# Reading a nanobody interface with molybdopterin synthase

The starting design is a 116-residue nanobody that the modelling cannot place with confidence on its target, the catalytic subunit of molybdopterin synthase. All structures and outcomes here are computed, and none has been checked by experiment.

Target sequence: MPRIHVQVQTEPFDPTHESTLLLAGHPDVGAMASFVGLVRGDGGLCSMELEHYPGMTESMMTRIAESAVSRFGLLGCTIIHRVGRLTVGAPIVLVLCTAAHRGTAFAAVEFVMDWLKSRAPFWKKEEFSDGRIQWVQPREQDAHSLQRWEDGQGDSPGIASPSSPAPPSKAE

Starting nanobody: EVQLVESGGGQVETGGSLRLSCQASGSISSIGLMAWFRQRPGKEREFVATILRGFPENTYGSSVKGRFTISRDNAKSTVYLQMNSLKPEDTAVYYCYAQELGSRSWGQGTQVTVSS

This is the structural model for those sequences.
């Protein structure tokens, strides 16, 4: 059975610990891909506050993980997302995907992150050094990235990854 | 900001069915997330079902999975919650929810009462 672990939490996560848990007792895993999103300090950003609706967020993240497992044949998928107040440089999201082969693992991480970035029900309030406060909105570029995963396409991007997604910007 | 109005609530016996409707004030075809929540007496508001634009499958709270179905009709700007095999613990005020582009909208709720 593929392992799925989804968590929304205020506390920092430990990628090494989570990797150990996901790999334990799974000799068929040939690759693990990981992604850690960080709060960037662009434009004078000091901190952000993330809100969510408990239950809905976890259910959505679980569904994304389940879809990734089904679509890519993953052996495991861990998604941990932080909420609450985060300062610049803080880790905000961890995605781990395990598979038999590396191309599959990387493609799955891209798939999970594209959906989280565009559709996960987080509200972000950014606070800046000059005193500005703003609510972050989804980017049109993020919606564009989803096109390759929507119904009617269905295919993995392939083993070579010339179209790897850009690193997360800031509210990941 | 879209305005949401729920309807279709009422009283029904255990084992019965109801269909809730959520009428939006404008087009819902571009809304990324539509959902139903409920608040049972004395409890916090809890997640019931979500429909995510462009994602092939809907999500459900564990207590309603297999009994409730969320759907949308973009032409009518309406989201539905089909509730089957109702139980007394499903008694609650049901709220429609929409989230798009930094905007969150709640309906005022519709009461569902499931009697023994």

Numbering runs sequentially along each chain, without an antibody scheme. Substitutions are always in the binder, and each variant is compared with its parent, the best design up to that point.

## The three CDR loops

Problem: Is predicted binding better with Gly54Lys and Phe55Leu, or not?

Solution: Not better; it is predicted to be worse. These CDR2 substitutions add a positive charge and remove an aromatic ring. Neither parent nor variant has a reliable pose, so contacts cannot explain the loss.

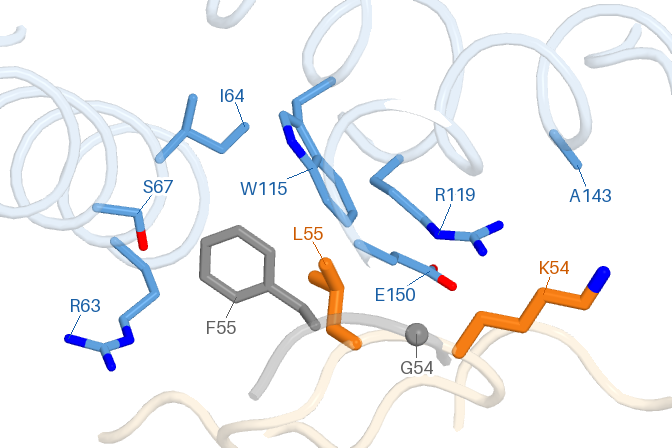
Gly54Lys and Phe55Leu near target Arg63, Trp115 and Arg119, with old side chains in gray, new ones in orange and target residues in blue. These views use one predicted model apiece and draw its polar contacts as dashes; the text follows the consensus of the predictions, so the two can differ.

Problem: Would a variant with Phe55Tyr and Glu57Ala be expected to outcompete the parent?

Solution: No, plausibly it would lose. CDR2 gains a hydroxyl and sheds a negative charge, but its placement stays uncertain and neither change can be singled out.

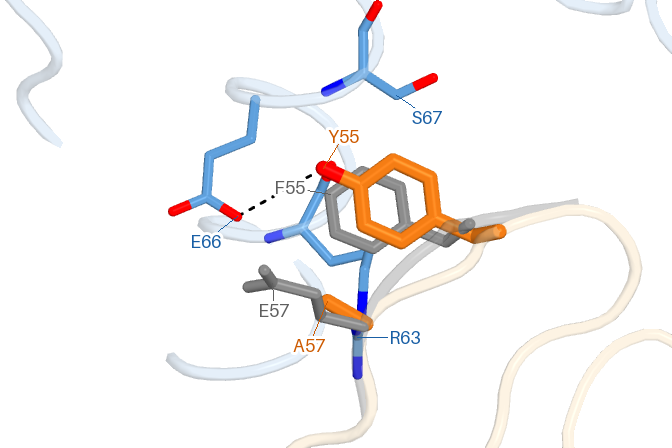
Phe55Tyr and Glu57Ala with target Arg63, Glu66 and Ser67, the parent overlaid on the variant's pose.

Problem: Would adopting Leu33His and Pro56Lys improve our hit?

Solution: No, the prediction is a setback. A hydrophobic CDR1 residue turns polar and a rigid CDR2 proline becomes a flexible lysine, again without a dependable pose to interpret.

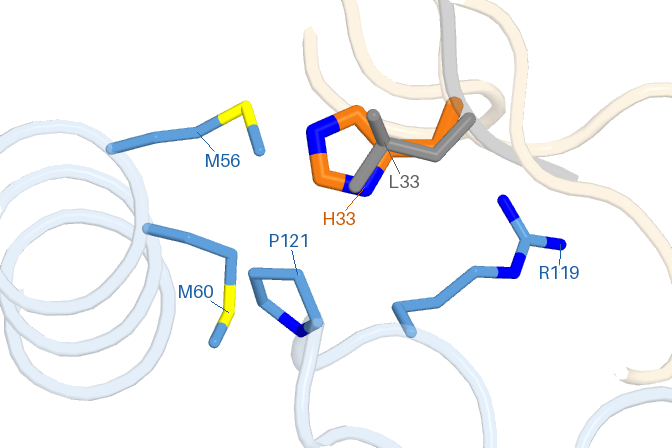
Leu33His with target Met56, Met60, Arg119 and Pro121.

Problem: What do Ser103Ile and Arg104Leu do to predicted affinity?

Solution: They lower it. Making this stretch of CDR3 more hydrophobic does not settle the binder on the target, and the starting design remains the parent.

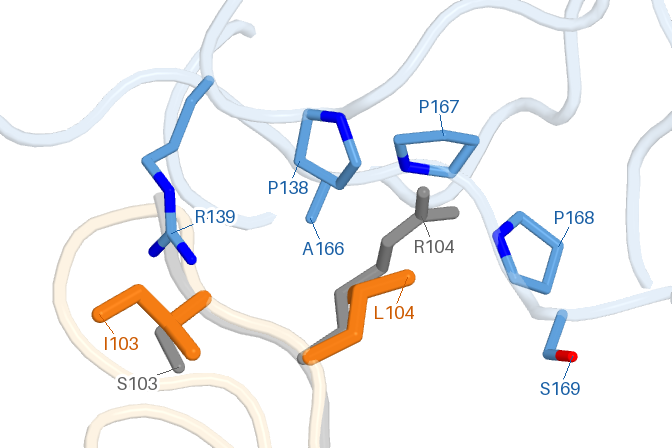
Ser103Ile and Arg104Leu near target Pro138 and Arg139, the parent overlaid on the variant's pose.

## CDR2, CDR3 and the surfaces they face

Problem: Should the variant with Glu57Trp and Ser103Met be considered a downgrade?

Solution: No, it is a predicted upgrade, and both substitutions are carried forward. A credible pose appears, with the binder's Trp57 in CDR2 lying against Arg63 and Ser67 on a target helix. A broad indole ring is well suited to covering an arginine side chain. Met103 in CDR3 only grazes target Trp123, so Trp57 seems the likelier contributor, though the pair is not separated.

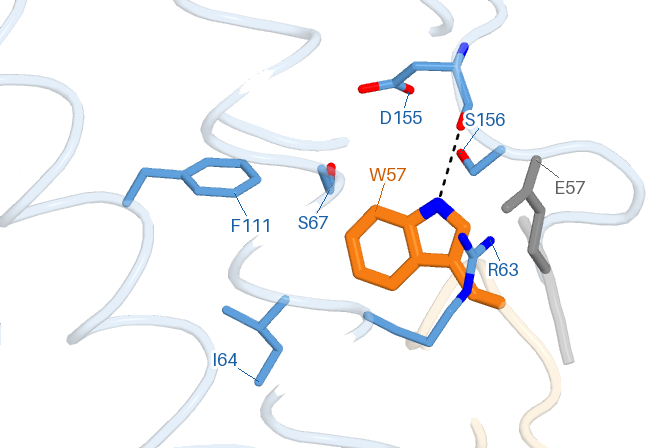
Glu57Trp with target Arg63, Ile64 and Ser67.

Problem: Should Pro56Thr and Tyr97Arg go into the affinity-maturation round?

Solution: No; they seem to undermine predicted binding severely. In the parent, Pro56 in CDR2 rests on target Trp115, and Tyr97 in CDR3 meets target Tyr53. The variant replaces both rings and has no trustworthy pose. Either lost ring contact could be responsible.

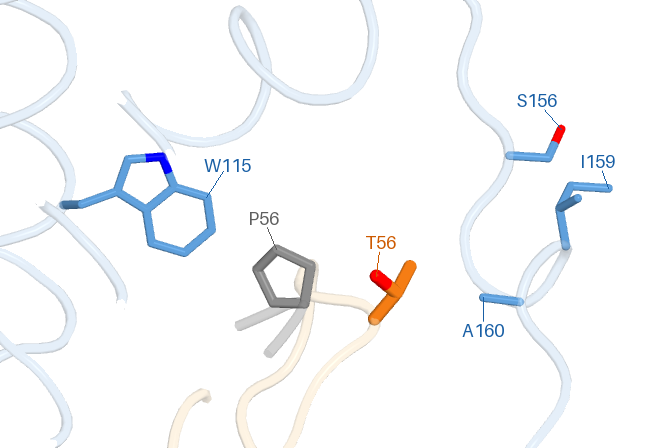
Pro56Thr with target Trp115.

Problem: Does the modelled binding improve with Met34Leu and Trp57Glu?

Solution: No, it is computed to be far worse, and the pose becomes uncertain. Met34 in CDR1 has no consistent target contact, whereas Trp57 covers target Arg63 and Ser67. Glutamate could in principle pair with that arginine, but ring packing appears more useful here. An internal effect of Met34Leu remains possible.

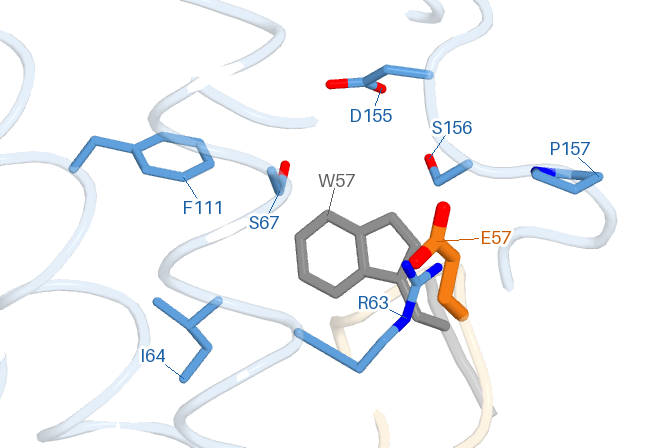
Trp57Glu with target Arg63, Ile64 and Ser67, the variant overlaid on the parent's pose.

Problem: Would the Glu100Arg variant outcompete the parent for the target?

Solution: Plausibly not; they look evenly matched in the prediction, and the parent is kept. Neither residue at this CDR3 position makes lasting contact with the target, which probably explains why reversing the charge matters so little.

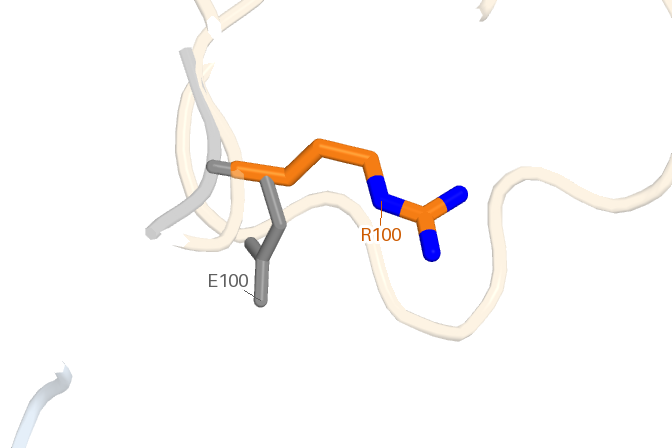
Glu100Arg, with the parent overlaid on the variant's pose and no target residue near enough to draw.

Problem: Would swapping the parent for a variant with Phe55Val and Met103Trp improve our hit?

Solution: No, a large setback is predicted, with no secure pose. The parent's Phe55 nestles among target Met60, Arg63, Ile64 and Trp115, and valine is probably too short to fill that space. Tryptophan also adds bulk where Met103 just brushes target Trp123, so the blame may be shared.

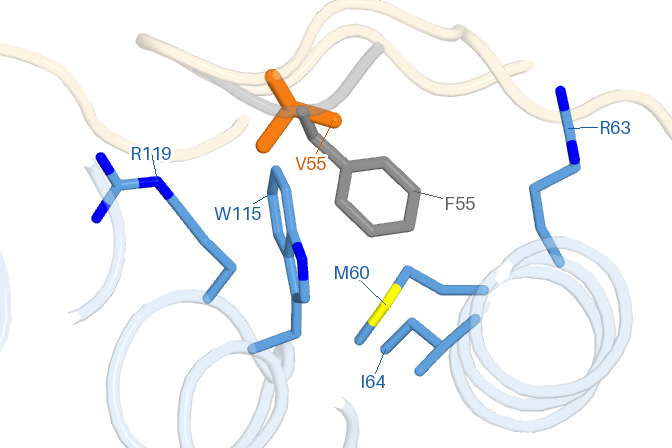
Phe55Val with target Met60, Arg63, Ile64, Trp115 and Arg119.

Problem: How do Gly54Tyr and Gly102Ala affect the binder's expected affinity?

Solution: Expected affinity falls, and the placement is no longer reliable. The binder's Gly54 skims target Trp115, Arg119 and Glu150, while its Gly102 skims target Trp123 and Trp135. Added side chains might crowd these close approaches or disfavor backbone shapes that glycine allows.

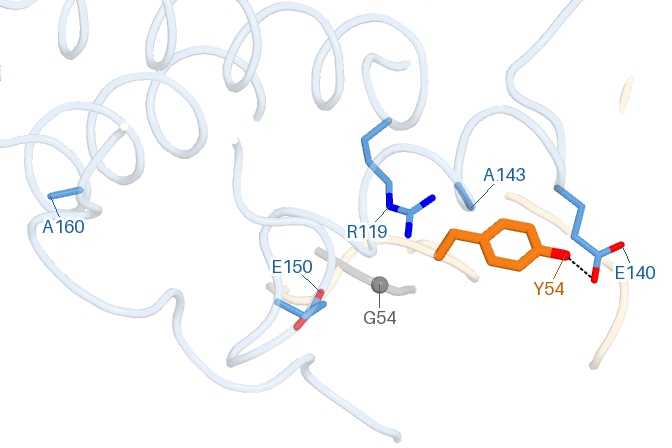
Gly54Tyr with target Arg119, Glu140, Ala143 and Glu150.

Problem: Is the Thr59Met variant a downgrade from the parent?

Solution: Yes, a predicted downgrade. The binder's Thr59, in CDR2, hydrogen-bonds to the target's Ser59. Methionine keeps the packing against target Ser59, Met60 and Arg63 but loses that bond. The pose also shifts, and binder Leu33 loses its contact with target Pro121. A small hydroxyl side chain seems to help hold the alignment.

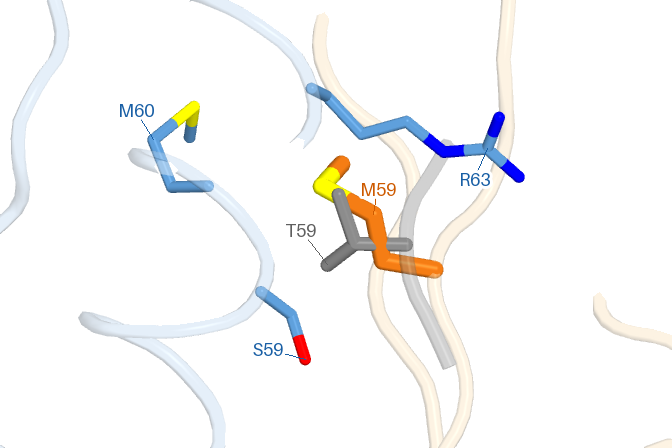
Thr59Met with target Ser59, Met60 and Arg63.

Problem: Does Leu52Ile belong in the affinity-maturation round?

Solution: Yes; it seems to boost predicted binding greatly, and the variant becomes the parent. The contacts do not explain this. Leu52 in CDR2 presses against target Met60 and Arg119, isoleucine touches them only lightly, and binder Thr59 loses its packing against target Met60. Isoleucine branches nearer the backbone and might support a better loop shape, but that is conjecture.

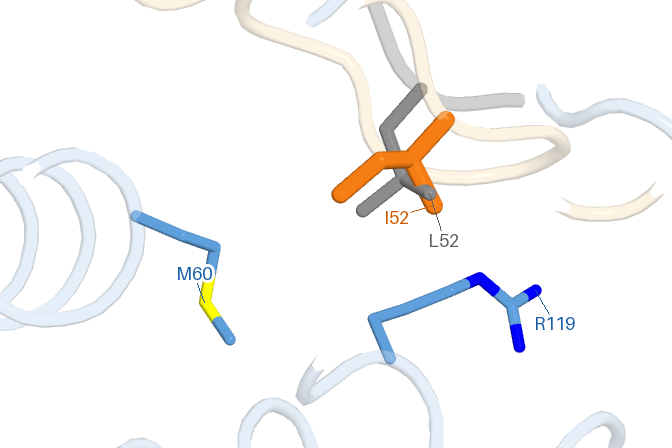
Leu52Ile with target Met60 and Arg119.

## CDR1, CDR3 and the target's loops

Problem: Is predicted binding better after Tyr97Ser, or not?

Solution: It is predicted to be far worse. The binder's Tyr97 lies against Tyr53 in a target loop, and with serine there is no convincing pose. This lone substitution suggests that the aromatic contact matters, in line with the earlier variant carrying Tyr97Arg.

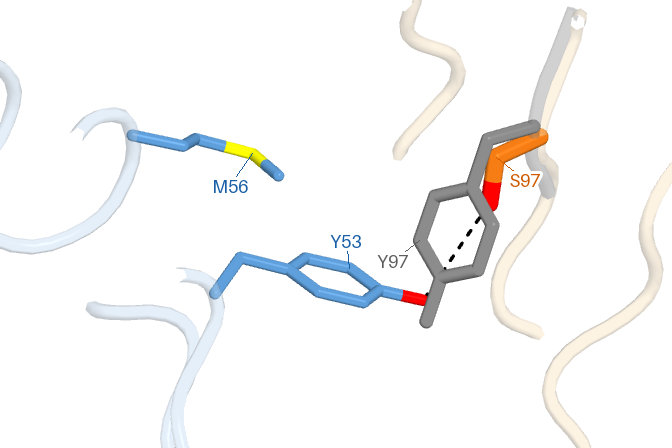
Tyr97Ser with target Tyr53 and Met56.

Problem: Would a variant with Leu33Met and Leu101Phe be expected to outcompete the parent?

Solution: No, plausibly it would lose by a wide margin. Leu33 in CDR1 bridges target Met56 and Pro121, whereas methionine keeps only Met56. In CDR3, Leu101 contacts target Pro138, and phenylalanine meets Val136 and Gln137 instead. The broken bridge or the bulkier ring could each account for the loss.

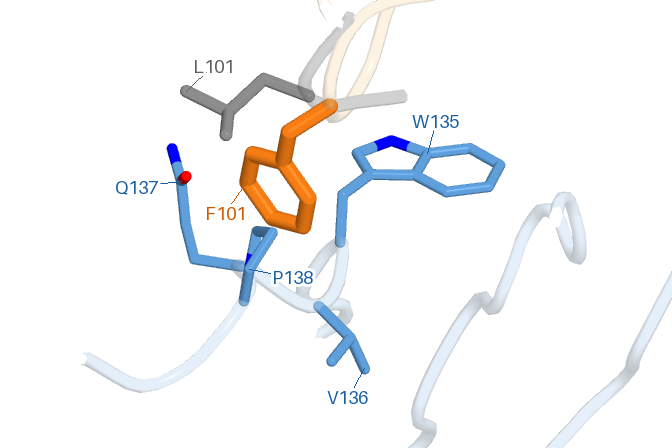
Leu101Phe with target Trp135, Val136, Gln137 and Pro138.

Problem: Would moving to the Ala35Tyr variant improve our hit?

Solution: No, the modelled result is a major setback. Ala35, at the end of CDR1, makes glancing contact with target Met56, and with tyrosine the binder cannot be placed reliably. The likely reason is too little room for a large ring.

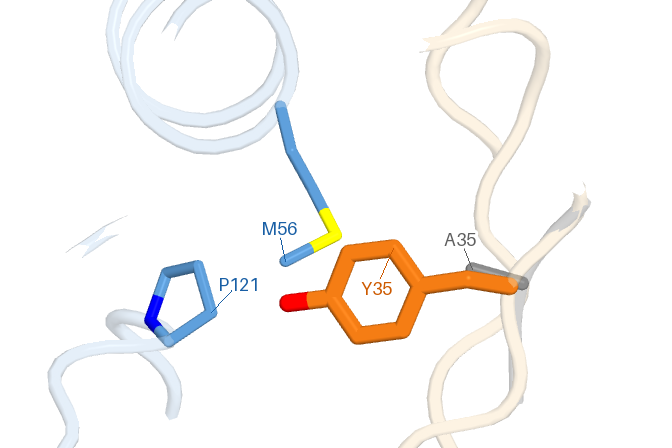
Ala35Tyr with target Met56 and Pro121, the variant overlaid on the parent's pose.

Problem: What do Gly32Gln and Leu101Ala do to computed affinity?

Solution: They raise it, and both are carried forward. Gly32 in CDR1 has no regular target contact, while glutamine lightly reaches target Ala120 and Pro121. Ala101 sits against target Val136 and Gln137 in place of leucine's contact with Pro138. New hydrogen bonds join binder Gln99 to the backbone of target Pro121, and the backbone of binder Glu100 to target Trp123.

Phe101 also reaches target Val136 and Gln137, so those contacts alone are an unlikely explanation. A smaller residue may let CDR3 settle closer, though Gln32 could also contribute.

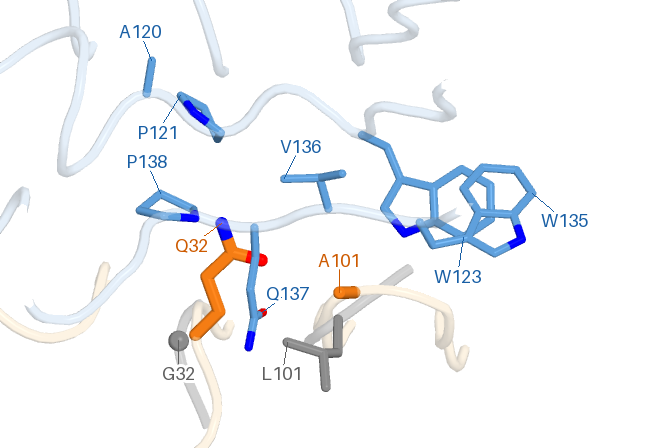
Gly32Gln and Leu101Ala with target Ala120, Pro121, Trp123, Val136 and Gln137.

Problem: Should the variant with Leu33Tyr and Arg104Leu be considered a downgrade?

Solution: Yes, it is a predicted downgrade, and the parent stays. Tyr33 keeps leucine's contacts with target Met56 and Pro121 and adds packing and hydrogen bonds to target Arg119 and Ala120, the bonds going to their backbone. Leu104 still touches target Trp123 but gives up arginine's salt bridge to target Glu51.

The pose shifts. Binder Ala35 and Tyr97 gain packing against target Met56, and binder Trp106 hydrogen-bonds to target Tyr53. However, the Glu100 backbone bond to target Trp123 disappears, as does the contact of Ala101 with target Val136. The CDR3 losses apparently outweigh the gains, although neither substitution is tested alone.

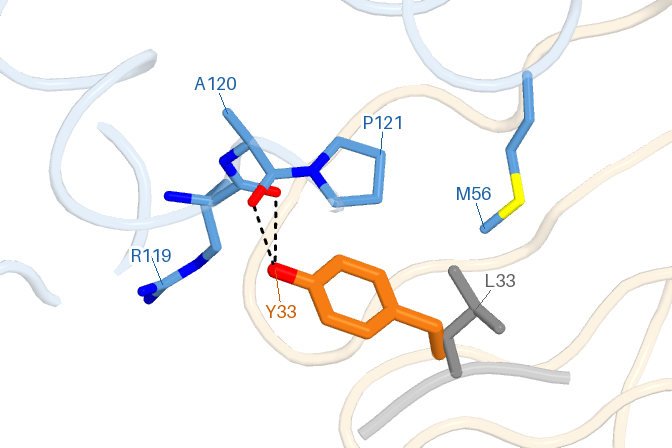
Leu33Tyr with target Met56, Arg119, Ala120 and Pro121.

## The whole interface

The best design overall carries Gly32Gln, Leu52Ile, Glu57Trp, Leu101Ala and Ser103Met. It has a confidently modelled interface and is predicted to bind far better than the starting design.

Final nanobody: EVQLVESGGGQVETGGSLRLSCQASGSISSIQLMAWFRQRPGKEREFVATIIRGFPWNTYGSSVKGRFTISRDNAKSTVYLQMNSLKPEDTAVYYCYAQEAGMRSWGQGTQVTVSS

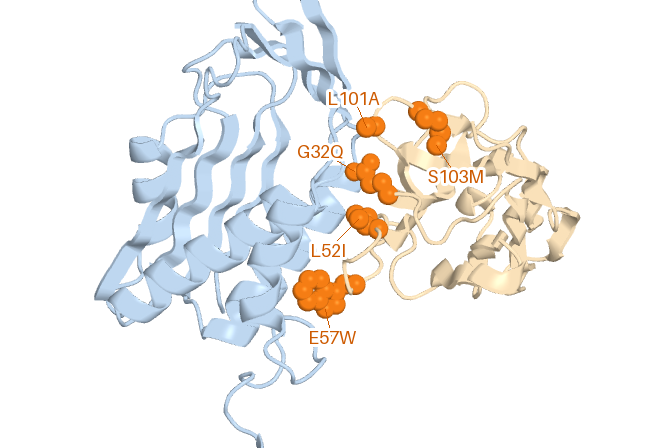
The final complex, with the target in pale blue, the binder in pale orange and the side chains that differ from the start as orange spheres.

On the target's helices, the predictions favor a largely hydrophobic CDR2. The binder's Phe55 lies among target Met60, Arg63, Ile64, Trp115 and Arg119, with Pro56 on target Trp115 and Trp57 over target Arg63 and Ser67. Position 52 does better with isoleucine than leucine, and position 59 with a threonine that bonds to target Ser59. The backbones of binder Arg53 and Gly54 hydrogen-bond to target Arg119.

Around target Tyr53 and Met56, the predictions favor an aromatic residue at binder position 97, leucine at 33 and a small side chain at 35. The binder's Thr50 and its framework residues Phe37, Phe47 and Trp106 complete this patch, though none is varied.

Along the target's strands and nearby loops, the favored CDR3 has a small Ala101, hydrogen bonds from Gln99 and the Glu100 backbone, and a positive Arg104 paired with target Glu51.

The predictions argue against removing the ring at binder position 97, adding bulk at 35 or losing the hydroxyl at 59. With less certainty, since the evidence comes from paired substitutions, they also disfavor shrinking 55 or 57, replacing Pro56, enlarging the glycines at 54 and 102, and removing the charge at 104. Extra contacts are no guarantee of better predicted binding when they displace interactions already in place.